A nanobody against a PadR family transcriptional regulator

The surface this nanobody covers consists mainly of two strands and the loop between them. The strands display aromatic and aliphatic side chains, while the loop carries several charges. The target is a PadR family transcriptional regulator from Lachnospiraceae, possibly a single domain of it.

Target sequence: MELKDKFRKGLMDMLVLKVLSRKDSYAYQIAQTLENVSQNAVTFAVPSMYPLLNRLQRQGFVSSYFLDDPKHRERVYYHIEPAGREQLDLLTEAYSKVKNGVEAILNYSISDMDE

Starting nanobody: QVQLQESGGGLVAAGGSLRLSCAASGNTSRIAAMGWYRQAPGKERELVASITIDDDINYADSVKGRFTISRDNAKNTVYLAMASLKPEDTAVYYCAARRLMTGGDIYGTAERNRYWGQGTQVTVSS

The predicted pose of the binder on its target:
Amino acid sequence: MELKDKFRKGLMDMLVLKVLSRKDSYAYQIAQTLENVSQNAVTFAVPSMYPLLNRLQRQGFVSSYFLDDPKHRERVYYHIEPAGREQLDLLTEAYSKVKNGVEAILNYSISDMDE
Amino acid sequence: QVQLQESGGGLVAAGGSLRLSCAASGNTSRIAAMGWYRQAPGKERELVASITIDDDINYADSVKGRFTISRDNAKNTVYLAMASLKPEDTAVYYCAARRLMTGGDIYGTAERNRYWGQGTQVTVSS
């Protein structure tokens, strides 16, 4: 398991909700958007995305629908609900606070602590 | 439930144009996508065009450049503008809609939340 995988584990709800906040998407599209926008820093196997999406749906944060395609098989698209947008805002704020705290600790020097 | 009513079909000469309309009524607040299918005698029903709430549009290759799907969200109505009609376009045209599925939607899971209109005949004479 790569070190970056350990860092991502707690963030995936936020990142998936962020992708869906921009546009309704099916699981492969979500995975590709995460990879492309992050320049491969965030990768997520499509089969593993389904348990996450199902949990978000049970929690009321997303809904889904089937959509036919003339050239492809029927796909399941996911749609962010108002509660999901609220959850995204909460997760983003919490992430920002933790990120700033982590950076402060990583950049800490003994002179910053002088009495 | 969702009820769909098509209109605008008829007889038209090859090269002509028609505009189909589909009005949705009933429980329409959660419609995620609408579209048009067609079925010629002795053939299977096929997707012609679809449009989602995000305005993602798909067309069958046989109608690209000739047909245009659009939607009036204020009326829960979808349209199919058909131009350069060919005898091969002769079929019954059906409106379809998909509703959003949430975690507790048992009927949606069993039916995949797809609803059909009664169909409207389009006949293109050569």

All structures and binding outcomes here are computed predictions, and none has been measured. Residues are numbered sequentially along each chain, not by an antibody scheme. Mutations are always in the nanobody, and each variant is built on and compared with the incumbent, the best design so far.

The first variant is A32Y+T52V+D54Y+Y59M. In CDR1, A32 rests on target Y65. In CDR2, T52 lies against target L67, D54 hydrogen bonds to the backbone of target D24, and Y59 grazes target P70. The variant ranks far lower. It has no reliable pose, so its contacts cannot be read. Two new tyrosines may crowd the interface, but no single mutation can be blamed.

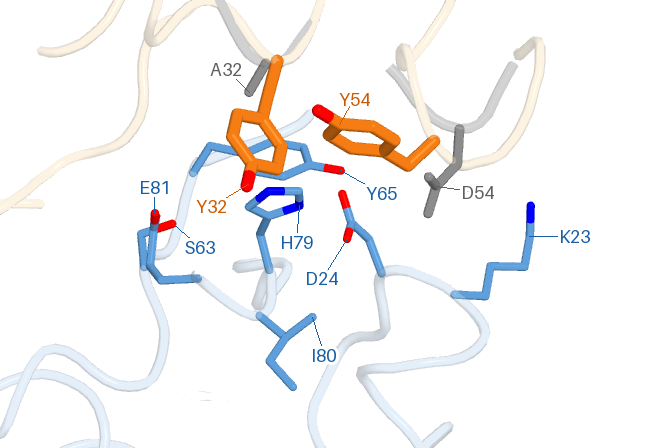
D54Y and A32Y laid onto the earlier design's pose near target D24, Y65 and H79, with old side chains gray, new ones orange and target residues blue. Throughout, dashed lines are the polar contacts of just the one model drawn; the text goes by what most predictions agree on, which may be fewer bonds.

In D54H+R114K, the first mutation replaces an aspartate close to the like charge of target D24, and the second a CDR3 arginine paired with target D68. Predicted affinity is essentially unchanged, and the starting design stays. H54 hydrogen bonds to D24 and packs against it, while K114 keeps the salt bridge. Removing the charge clash is apparently not sufficient in this combination.

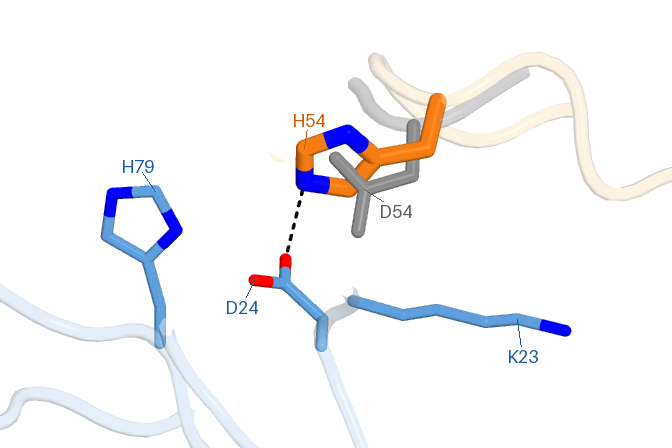
D54H beside target K23, D24 and H79.

D54S+I106Y changes the same aspartate, along with a CDR3 isoleucine that has no stable target contact. This variant is expected to enhance affinity and becomes the incumbent. S54 hydrogen bonds to target D24, and Y106 makes no lasting contact. Serine plausibly suits the site by offering a hydrogen bond with neither charge nor bulk, although a contribution from Y106 cannot be excluded.

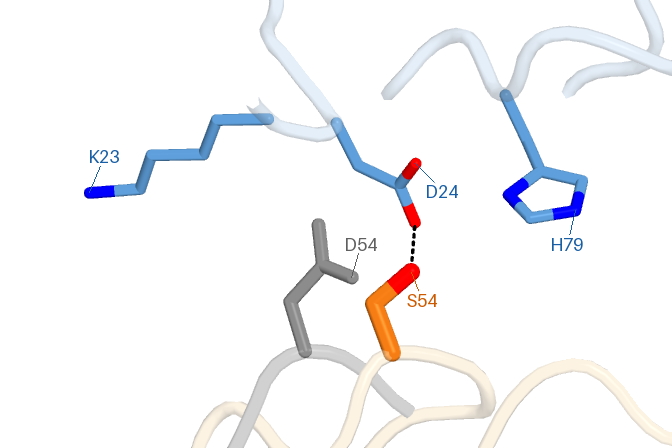
D54S with target K23, D24 and H79.

S54D+R99D replaces that hydrogen-bonding serine and a CDR3 arginine that only brushes target S64 and Y65. It ranks lower. D54 again sits near the negative charge of target D24, while D99 stays peripheral. Renewed repulsion is a likely cause, though the charge reversal at position 99 may also cost something.

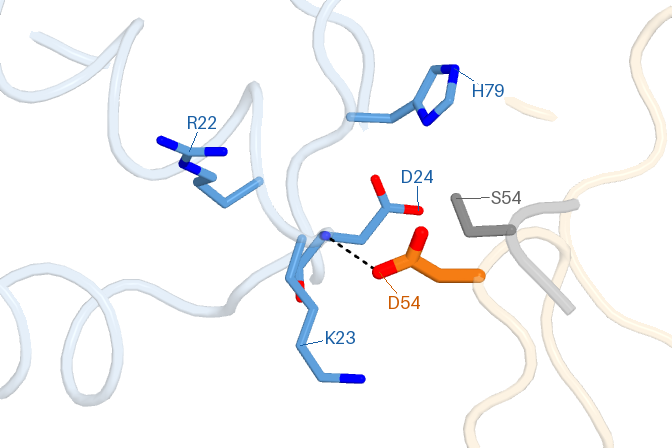
S54D near target R22, K23, D24 and H79.

R98Q+R114K alters two CDR3 arginines that both form salt bridges with target D68 and E74; R98 also lies against target F66. The ranking hardly moves, and neither mutation is kept. Q98 retains the F66 contact without the salt bridges, and K114 pairs with D68 alone. Some of these ion pairs thus seem dispensable, perhaps because water competes well for exposed charges.

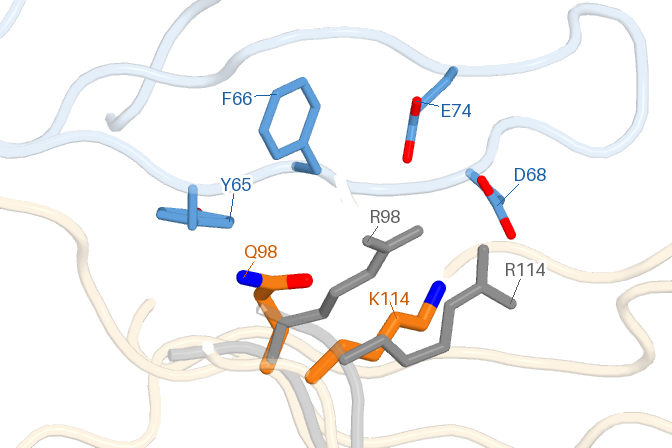
R98Q and R114K with target Y65, F66, D68 and E74.

S54Y+M101N changes the serine at target D24 and a CDR3 methionine that lies across target S64, Y65 and F66, its backbone hydrogen bonded to that of S64. The pair is expected to reduce affinity sharply. Y54 packs against target D24 and H79 but lacks the hydrogen bond. N101 keeps the backbone pairing and adds a backbone hydrogen bond to target Q57, yet loses the methionine's packing. A short polar side chain probably covers this aromatic patch poorly, though the tyrosine may share the blame.

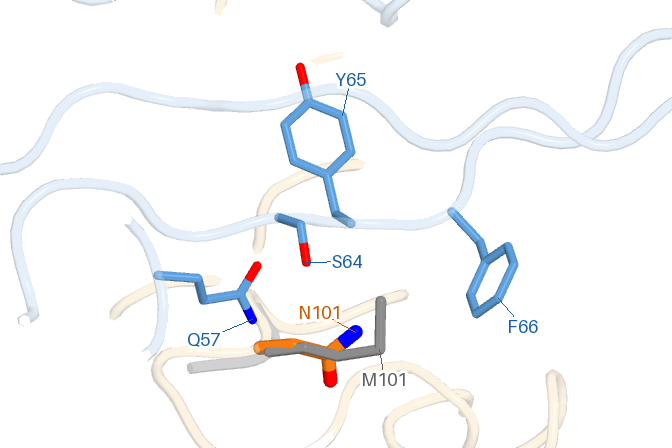
M101N beside target Q57, S64, Y65 and F66.

In A33V+N58R, the CDR1 alanine being replaced scarcely reaches target L67, and the CDR2 asparagine rests on target P70. The variant ranks higher and takes over as incumbent. V33 now packs against L67. Nanobody R58 does too, while forming a salt bridge with target D69 and a hydrogen bond to target Y77. Better burial of the leucine, to which both mutations contribute, is a reasonable explanation.

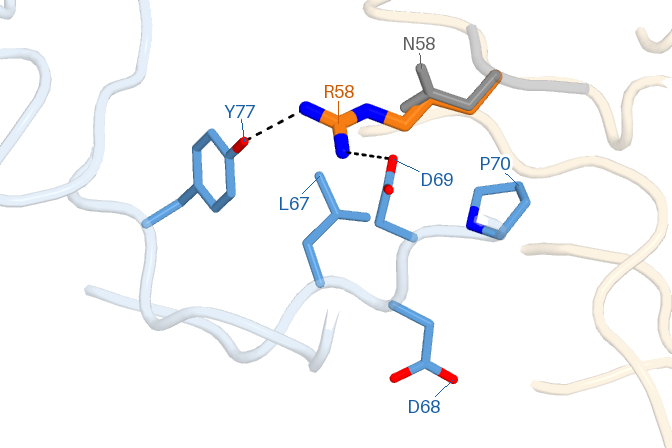
N58R among target L67, D68, D69, P70 and Y77.

S50T+I53T acts on CDR2, where S50 lightly touches target L67 and I53 packs against target H79. The change is expected to reduce affinity. T50 remains marginal, and T53 has no stable contact. The smaller, more polar threonine probably fails to cover the histidine ring as isoleucine does.

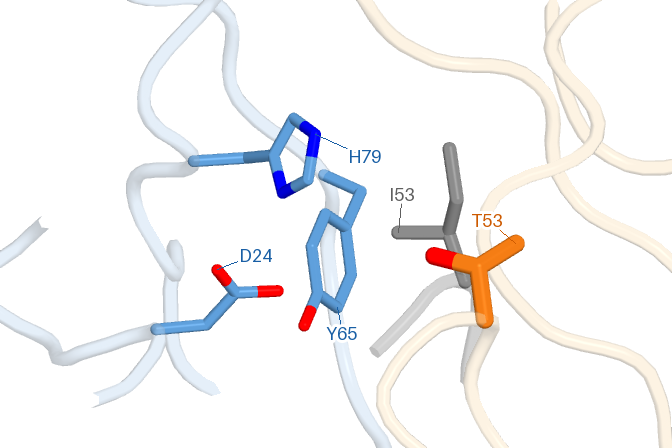
I53T near target D24, Y65 and H79.

R99K+L100W changes the arginine at the edge of target S64 and Y65 and the adjacent leucine, which sits on target S63 and Y65. It ranks much lower. K99 makes only a glancing contact. W100 extends its reach to target S64 and H79, but nanobody R58 loses its packing on target L67. The large indole may disturb the fit elsewhere, so touching more residues need not help.

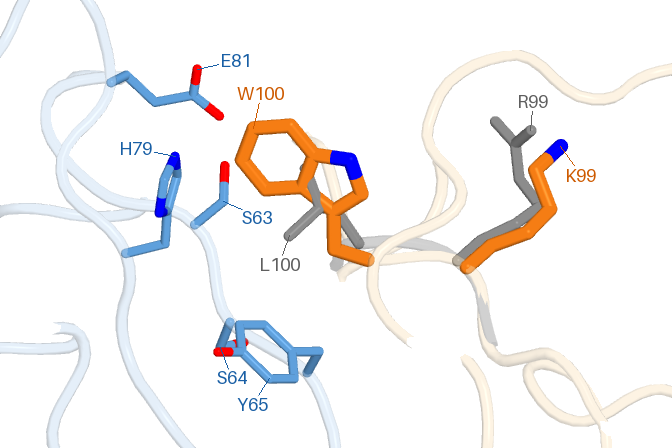
L100W and R99K with target S63, S64, Y65, H79 and E81.

D105Y+Y107L concerns two CDR3 residues with only faint contacts, D105 with target Q57 and Y107 with target Y50 and F66. Little change in affinity is expected, and the incumbent stands. Y105 still just grazes Q57, and L107 has no steady partner. In this design, neither position appears to carry much of the interface.

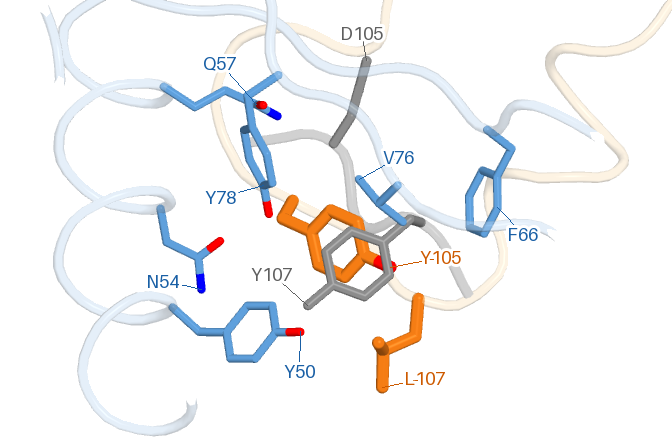
Y107L and D105Y near target Y50, N54, Q57, F66 and Y78.

R98V+T109S+N113Y+R114K makes four mutations in CDR3. R98 lies on target F66 and, like R114, pairs with target D68 and E74, whereas T109 and N113 have no consistent contact. The set is expected to enhance affinity, and all four are carried forward. V98 and Y113 both pack on F66, S109 brushes it, and K114 pairs with E74. The unchanged Y107 gains a hydrogen bond to target Y78. A more hydrophobic enclosure of F66 may outweigh the lost salt bridges, but the credit belongs to the group.

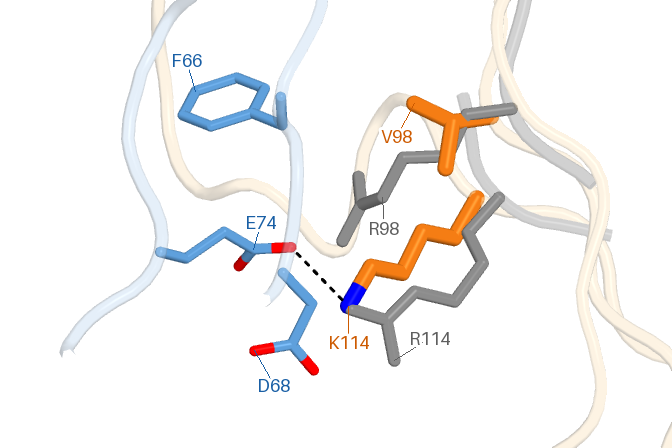
R98V and R114K beside target F66, D68 and E74.

R58I+D105L replaces the arginine that engages target L67, D69 and Y77 and the aspartate at the fringe of target Q57. It ranks about level with the incumbent and is not adopted. I58 gives up the polar bonds but packs on target L67 and P70, while L105 meets target N54. Covering L67 may be what matters at position 58, unless the new leucine masks a loss.

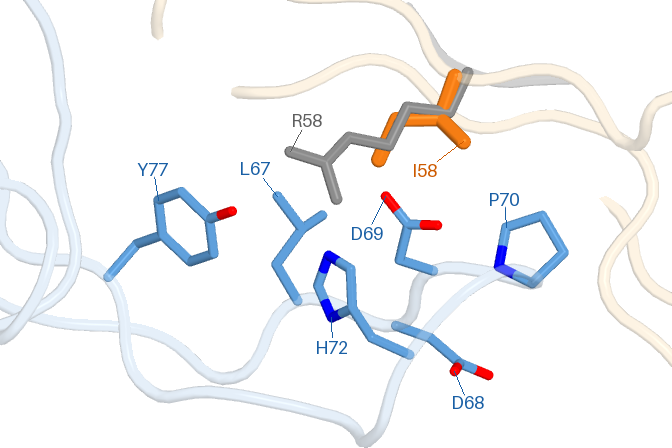
R58I with target L67, D69, P70 and Y77.

M101V+A110E targets the methionine spanning target S64 to F66 and a CDR3 alanine that now rests on F66. The result ranks lower. V101 retains only the backbone pairing, E110 makes no stable contact, and nanobody V98 and Y113 both lose their hold on F66. A shorter side chain and a new charge together seem to open the hydrophobic cluster. As with asparagine, the backbone bond survives at position 101 while the packing does not.

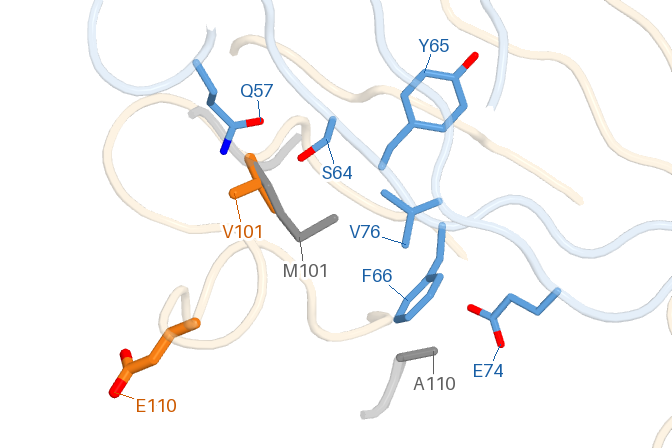
M101V and A110E near target S64, Y65, F66 and E74.

L100Y+Y107F changes the leucine on target S63 and Y65 and the tyrosine that now packs on target V76 and Y78, hydrogen bonding to the latter. A large reduction in affinity is expected. The pose shifts: Y100 still touches S63 and Y65, but F107 loses contact, and nanobody I53 and S54 both let go of target H79. Since tryptophan also featured in a steep drop, position 100 may have little room for a ring. The missing hydroxyl at 107 could matter too, although leucine was tolerated there before the Y78 bond formed.

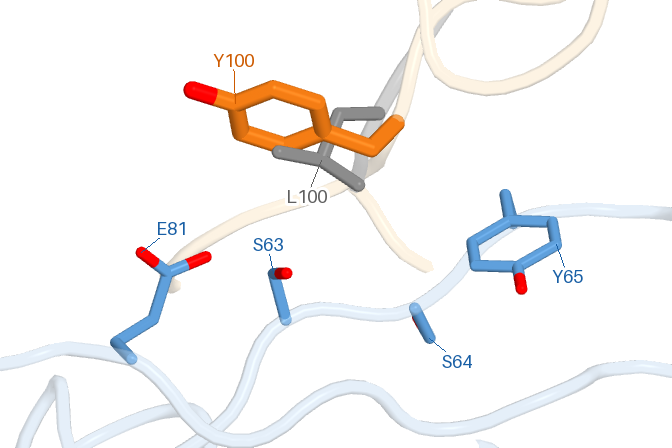
L100Y beside target S63, S64, Y65 and E81.

D105E+Y106R alters the aspartate that skims target Q57 and a tyrosine with no steady contact. The ranking is much the same, so the incumbent remains. E105 barely reaches Q57 and R106 finds no partner, as befits a stretch of CDR3 lying largely outside the interface.

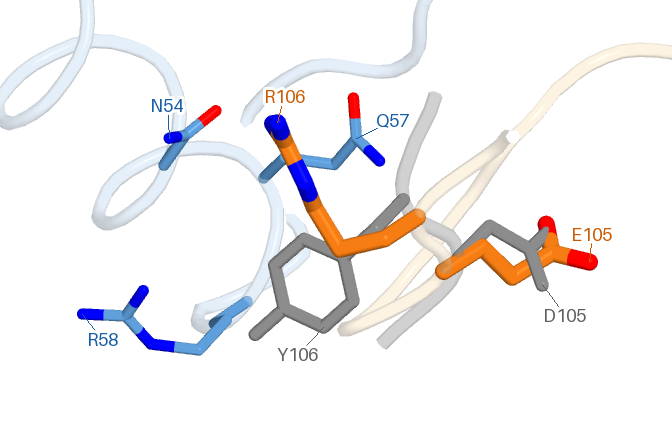
D105E and Y106R near target N54, Q57 and R58.

The best design overall carries A33V+D54S+N58R+R98V+I106Y+T109S+N113Y+R114K. It ranks far higher than the starting nanobody, and its interface is predicted with confidence.

Final nanobody: QVQLQESGGGLVAAGGSLRLSCAASGNTSRIAVMGWYRQAPGKERELVASITISDDIRYADSVKGRFTISRDNAKNTVYLAMASLKPEDTAVYYCAAVRLMTGGDYYGSAERYKYWGQGTQVTVSS

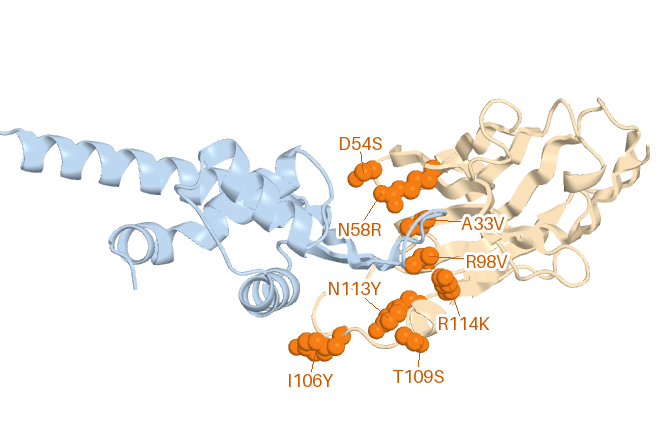
The final complex, with the target pale blue, the nanobody pale orange and side chains that differ from the start as orange spheres.

The predictions favor close, mostly nonpolar coverage of target Y65, F66 and L67. Nanobody A32, V33, T52 and L100 cover Y65; V98, A110 and Y113 surround F66; and V33, T52 and either arginine or isoleucine at 58 cover L67. M101 spans Y65 and F66 while pairing with the target backbone, and its long hydrophobic side chain appears worth keeping. At the margins, the models favor isoleucine at 53 against target H79, a small neutral hydrogen-bonding residue at 54 beside target D24, and tyrosine at 107 against target Y78. Salt bridges to the target's acidic loop look more exchangeable, and positions 105 and 106 accept varied side chains.

The changes to avoid, each inferred from variants with more than one mutation, are aspartate or tyrosine at 54, threonine at 53, large aromatics at 100, shorter side chains at 101 and a negative charge at 110.